A tyrosine on an exposed loop, next to an aspartate and near two phenylalanines, marks the binding site on this target, a PIN domain-containing protein from Bacteroidota.

Target sequence: MYLEYFQSKVTQSKFKKKCAMSGIDFLADTNFLIFTSQKNPIVEPFLDYNIGISFISEMELLGVFSISKNQKNSMQSIINECFVIEMSAEIKKKAIQIKQKHKLKLPDSIIAATAILYNLPFITSHTDFKNIKDLNLIFIEQ

Starting 70-residue minibinder: SDAELRERLTEQIRGLIRENTRLNHELDRLKEEGAPPEAIERARDAAQATLERILELLDRAAAVIRRMSQ

This is the structural model for those sequences.
């Protein structure tokens, strides 16, 4: 019952995301989902909100070498509670501009571009984002 | 009650998120239109102020949540 409730809610949320961007409250980086899987209390204030992530973060979390089936399923359940924002031509164009202006690695440039284009507050513990003035940063520290 | 306080904080924070998003959208338009630098900076400062308020309320929400789990 509880798992069925979550999976039903996530399926409807993904359809809603494709129809309306205004449903996302925060964009979060990959580490936020790792903290969530660890039940780190730092994420607890955010669990009442609609969390978006870049497809980059989905790839990083599921693409872990030697990930066990149980760990993959657990992480997939957490990702399914998020709104995954896919690559677009606009995100690509903005990420190129960011990478030209800031010495940010390509994955981080795509994530930053996503936050800027969607005008979302961005939750991260990664200090490299602090140098990007147009990025609305919510910095979290352990 | 702490449950009611948590709910009110969530509502306040969500309202500030919407305002922050609106202000950043306005900032984007001002830059695109070539507005004077002082107008751009005021818009940036307003957006930053809402972000700082969100952070303050998130800290309060974290304290309430910790209290509720004891």
């Amino acid at each position: 019952m509880y798992l069925e409730y979550f999976q039903s809610k996530v399926t409807q949320s993904k359809f809603k995301k494709k129809c309306a961007m205004s449903g996302i409250d925060f964009l979060a980086d990959t580490n936020f989902l790792i903290f969530t899987s660890q039940k780190n209390p730092i994420v607890e204030p955010f669990l009442d909100y609609n969390i978006g992530i870049s497809f980059i973060s989905e790839m990083e979390l599921l693409g872990v070498f030697s990930i066990s089936k149980n760990q993959k399923n657990s992480m997939q359940s957490i990702i399914n509670e998020c709104f995954v924002i896919e690559m677009s031509a606009e995100i690509k164009k903005k990420a190129i501009q960011i990478k030209q202006k800031h010495k940010l690695k390509l994955p981080d440039s795509i994530i930053a571009a996503t936050a800027i284009l969607y005008n979302l507050p961005f939750i991260t513990s990664h200090t490299d984002f602090k140098n990007i003035k147009d990025l609305n940063l919510i910095f979290i520290e352990q | 009650s702490d449950a009611e306080l948590r709910e009110r904080l969530t509502e306040q924070i969500r309202g500030l998120i919407r305002e922050n998003t609106r202000l950043n959208h306005e900032l984007d338009r001002l830059k695109e239109e070539g507005a004077p630098p002082e107008a751009i900076e005021r818009a940036r400062d307003a957006a930053q102020a809402t972000l700082e308020r969100i952070l303050e309320l998130l800290d309060r929400a974290a304290a309430v949540i910790r209290r509720m789990s004891q």

All structures and outcomes here are computed predictions, and none is a measurement. Each design makes one or two swaps in the binder and is compared with the parent sequence, the best so far. Swaps are carried forward only when a design improves on it.

## Design 1: Ile17 to Arg

Ile17, in the binder's second helix, rests against target Asp25, Phe26, Tyr49 and Pro121. In terms of predicted binding, the swap to Arg is a step backward. No reliable binding arrangement emerges. A long, charged side chain probably suits this largely nonpolar patch poorly, despite the nearby aspartate.

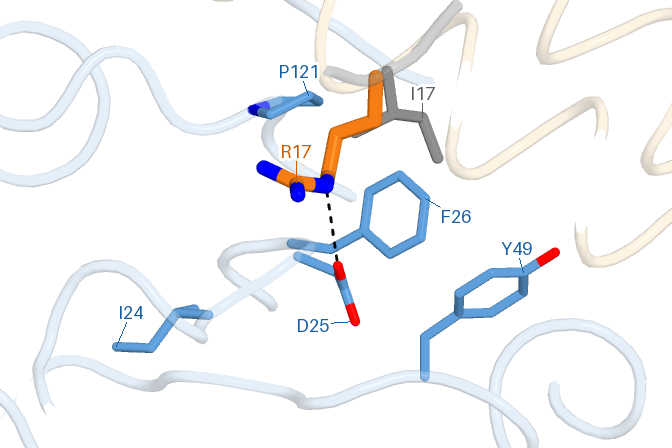
Ile17 to Arg, with the old side chain gray, the new one orange, and target Asp25, Phe26, Tyr49 and Pro121 blue. Throughout, dashed lines are the polar contacts of just the one model drawn; only those that persist from model to model count as bonds in the text.

## Design 2: Ile54 to Lys

Ile54, in the third helix, only grazes target Ile138. Lys here likely makes a much poorer binder, and the complex becomes uncertain. So slight a contact cannot explain the loss; the isoleucine may instead support the binder's own core.

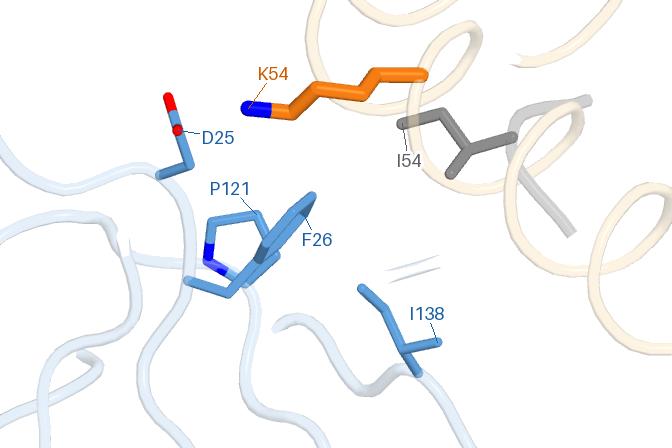
Ile54 to Lys near target Phe26 and Ile138.

## Design 3: Ile17 to Asn, Leu58 to Tyr

Asn replaces Ile17 at the patch around target Phe26, and Tyr replaces Leu58, which meets target Phe46. What follows is impaired predicted binding, with no dependable placement. Both swaps bring polar groups to nonpolar surfaces, so either could be responsible.

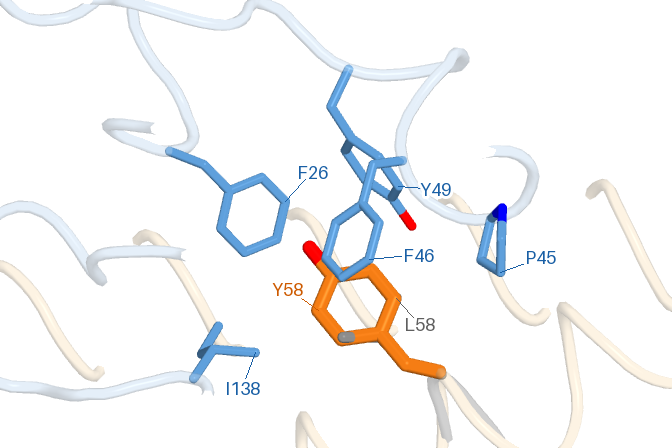
Leu58 to Tyr, overlaid on the parent's pose, near target Phe26 and Phe46.

## Design 4: Arg14 to Ala, Ile17 to Pro

The binder's loop residue Arg14 hydrogen-bonds to the backbone of target Asp48 and, like Ile17, touches target Tyr49. Swapping them to Ala and Pro, respectively, reduces predicted binding and leaves the docking unresolved. Losing the arginine's contacts may matter, but this design cannot separate the two swaps.

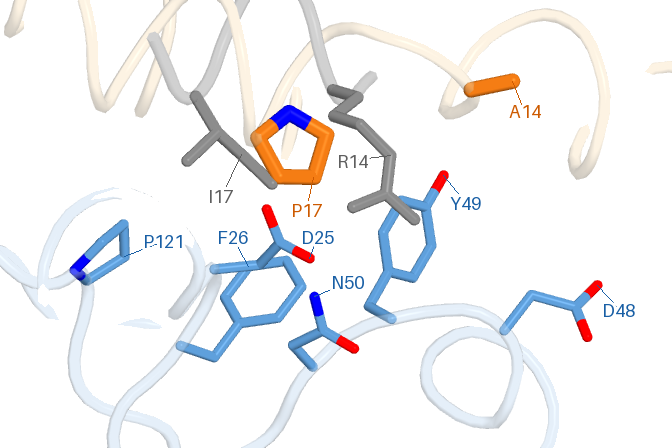
Arg14 to Ala and Ile17 to Pro near target Asp25, Phe26, Asp48 and Tyr49.

## Design 5: Arg6 to Glu

Arg6, in the first helix, forms a salt bridge with target Asp48. For predicted binding, Glu is a large step backward. The binder finds no convincing position, plausibly because attraction to the aspartate turns into repulsion.

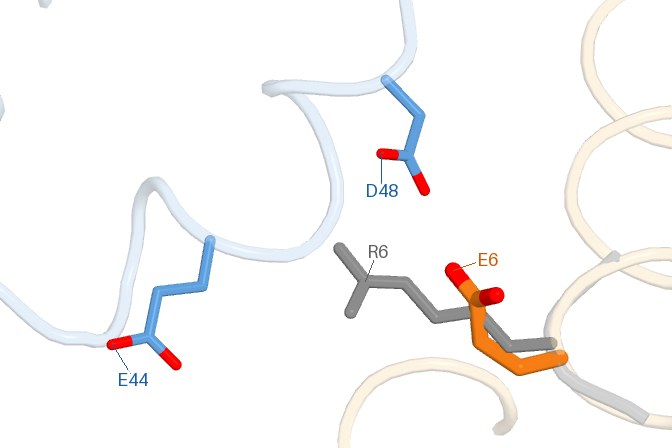
Arg6 to Glu, overlaid on the parent's pose, near target Glu44 and Asp48.

## Design 6: Leu51 to Phe, Ala61 to Lys

In the third helix, Leu51 lies against target Asn136, Leu137 and Ile138, while Ala61 makes no steady contact. With Phe and Lys in their places, this is likely a far better binder, and it becomes the parent sequence.

Phe51 keeps the leucine's contacts and adds target Pro121. Lys61 leans on target Pro45, hydrogen-bonds to its backbone and to Tyr49, and forms a salt bridge with Asp48. Binder Thr10 and Leu58 also gain contacts. The lysine's amine seems well matched to this cluster of oxygen atoms, though this design alone cannot assign credit.

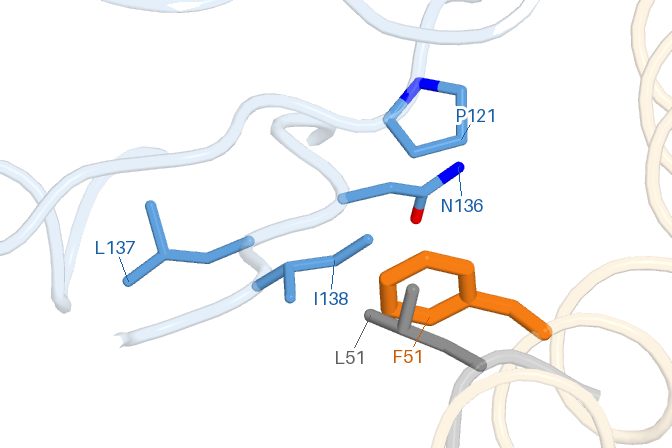
Leu51 to Phe near target Pro121, Asn136, Leu137 and Ile138.

## Design 7: Ala62 to Leu

Leu replaces Ala62, a third-helix residue that just brushes target Pro45. The predicted result is weaker binding. Leu62 settles against that proline, but binder Leu58 loses target Phe26, suggesting that the added bulk shifts the helix.

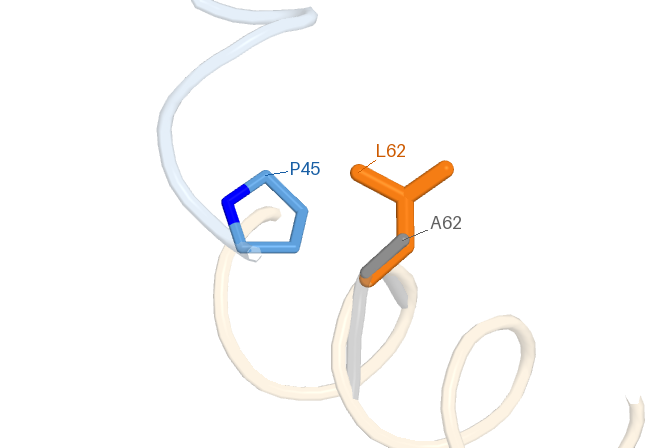
Ala62 to Leu beside target Pro45.

## Design 8: Leu58 to Ile

Leu58 now sits among target Phe26, Phe46 and Ile138. Swapping it to Ile does not appreciably alter predicted binding. Ile58 touches the same residues, so this hydrophobic patch apparently accepts either shape. The parent sequence keeps Leu.

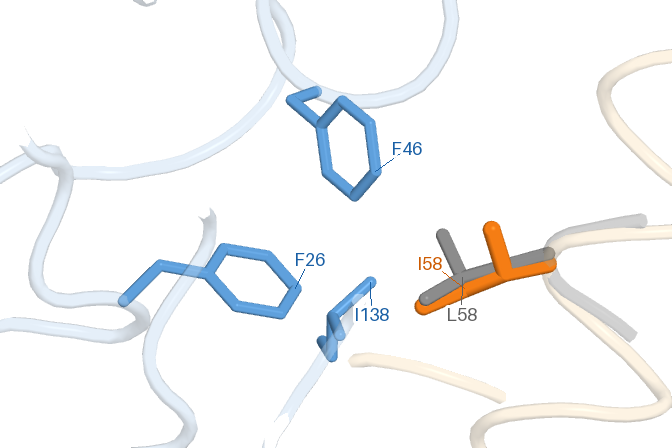
Leu58 to Ile among target Phe26, Phe46 and Ile138.

## Design 9: Arg14 to Trp

Arg14 still contacts target Tyr49 and the Asp48 backbone. In modelled binding, Trp is a major setback, and no trustworthy complex forms. The rigid ring probably cannot reproduce the flexible arginine's reach and hydrogen bond.

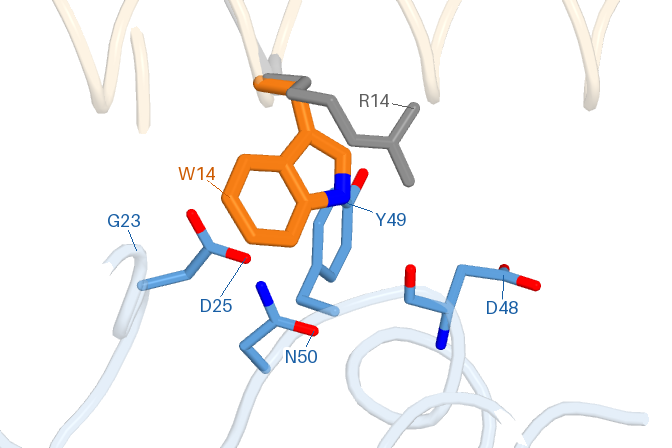
Arg14 to Trp, overlaid on the parent's pose, near target Asp25, Asp48 and Tyr49.

## Design 10: Asn20 to Thr

Asn20, in the second helix, skims target Asn136. With Thr, the binder is likely on par with the parent sequence, which stands. Thr20 is equally peripheral, which may explain the tolerance, although binder Asp28 and Leu58 lose contacts with target Asn119 and Phe26, respectively.

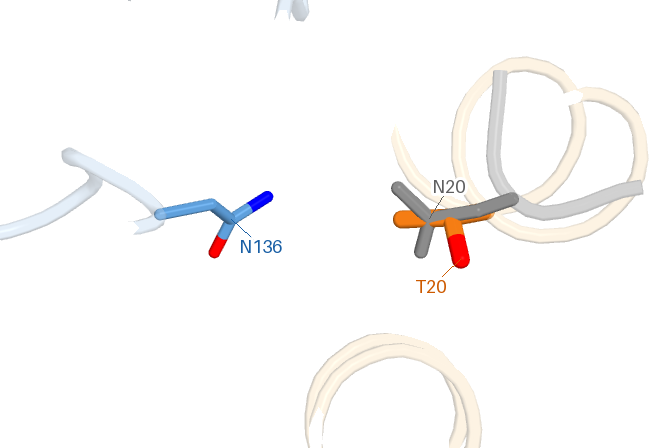
Asn20 to Thr beside target Asn136.

## Design 11: Ile17 to Pro

Pro replaces Ile17, which currently touches target Asp25, Phe26 and Tyr49. What follows is greatly enhanced predicted binding, and this design becomes the parent sequence.

Pro17 stays against target Asp25 and Phe26. Binder Arg18 gains a salt bridge with target Asp25 and contact with Gly23, while binder Thr21 hydrogen-bonds to the target's Asn119 backbone. Binder Arg6 loses its salt bridge, which thus appears dispensable. Proline is compact, nonpolar and often comfortable near the start of a helix, so it may seat the second helix more favorably. The loss in design 4 may therefore reflect Arg14 to Ala, although the parent also differs.

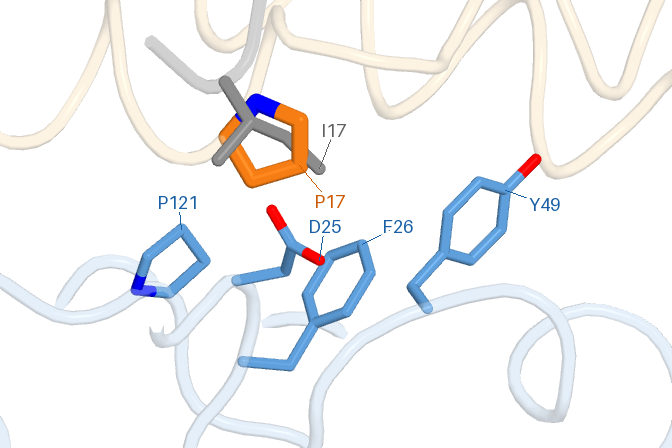
Ile17 to Pro near target Asp25, Phe26, Tyr49 and Pro121.

## Design 12: Ile13 to Tyr, Leu55 to Ile

Binder Ile13 meets target Tyr49, and binder Leu55 meets target Ile138. Swapping them to Tyr and Ile reduces expected binding. Ile55 keeps its contact, but Tyr13 scarcely reaches target Tyr49, and binder Thr10 loses hold of it. Disturbed packing around that ring is a plausible cause, though neither swap is tested alone.

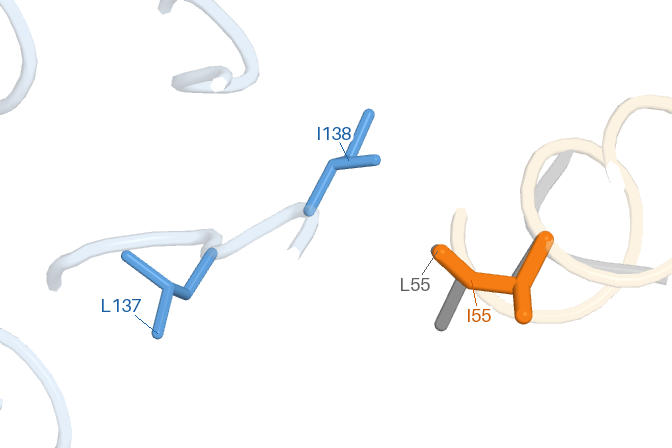
Leu55 to Ile near target Leu137 and Ile138.

## Design 13: Pro17 to Lys, Thr21 to Met

Pro17 touches target Asp25 and Phe26, while Thr21 hydrogen-bonds to the target's Asn119 backbone. In terms of computed binding, Lys and Met together are a large step backward. Lys17 trades target Phe26 for Pro121, Met21 lacks the hydrogen bond, and binder Arg18 loses its salt bridge. Either long side chain could prevent the helix from fitting closely.

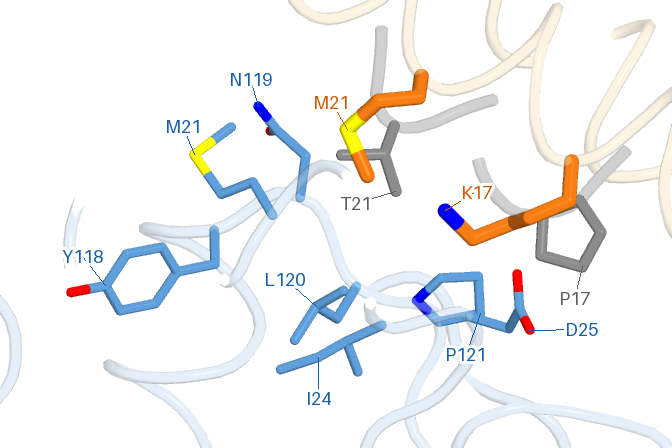
Pro17 to Lys and Thr21 to Met near target Ile24, Asp25, Asn119 and Pro121.

## Design 14: Lys61 to Trp

Lys61 links target Pro45, Asp48 and Tyr49. Trp here likely gives a far poorer binder, whose position on the target is uncertain. A bulky, neutral ring presumably cannot replace the amine's charge and hydrogen bonds.

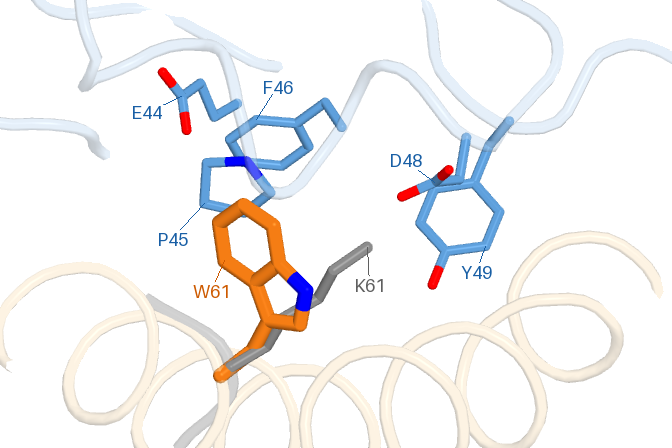
Lys61 to Trp, overlaid on the parent's pose, near target Pro45, Asp48 and Tyr49.

## Design 15: Thr21 to Ser

Ser replaces Thr21, which lies against target Asn119 and hydrogen-bonds to its backbone. The prediction is essentially no net effect on binding, so Thr stays. Ser21 loses the packing but keeps the hydrogen bond, suggesting that the hydroxyl matters more than the methyl group.

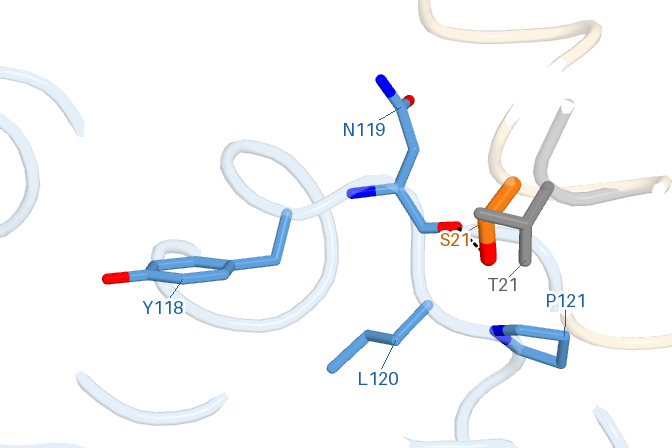
Thr21 to Ser near target Tyr118 and Asn119.

## Design 16: Phe51 to Leu

Phe51 covers target Asn136, Leu137 and Ile138. Restoring Leu leaves predicted binding about the same, and Phe is retained. Leu51 keeps only target Asn136, while binder Ile54 gains target Phe26. This points to Lys61 as the main source of the gain in design 6, although Pro17 is now present too.

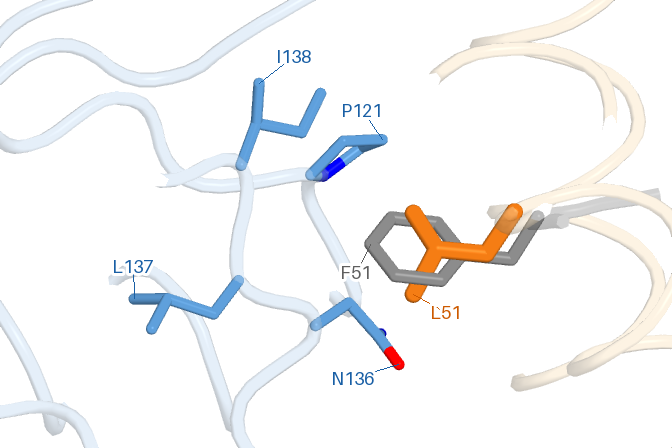
Phe51 to Leu near target Asn136, Leu137 and Ile138.

## What the predictions favor

The best overall is design 11, which carries Ile17 to Pro, Leu51 to Phe and Ala61 to Lys. It is predicted to bind far better than the start, through a confidently modelled interface.

Final sequence: SDAELRERLTEQIRGLPRENTRLNHELDRLKEEGAPPEAIERARDAAQATFERILELLDRKAAVIRRMSQ

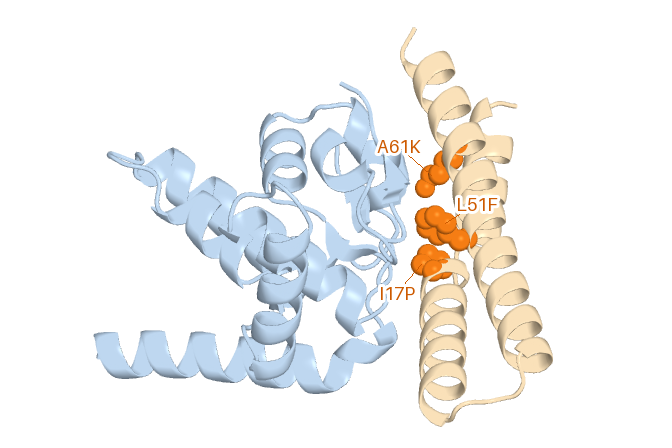
The final complex, with the target pale blue, the binder pale orange and the changed side chains as orange spheres.

The predictions favor a binder that surrounds target Asp48 and Tyr49, using Lys61 for charge and hydrogen bonds, Arg14 for a backbone hydrogen bond, and Thr10 and Ile13 for packing. On the second helix, they favor compact Pro17, Arg18 facing target Asp25, and a small hydroxyl side chain at 21 facing target Asn119. Hydrophobic residues at binder positions 51, 55 and 58 cover the surface around target Phe26, Phe46 and Ile138, with Phe or Leu accepted at 51 and Leu or Ile at 58.

In the binder, the predictions disfavor Glu at 6, long positive side chains at 17 or 54, Trp at 14 or 61, and the extra bulk of Leu at 62.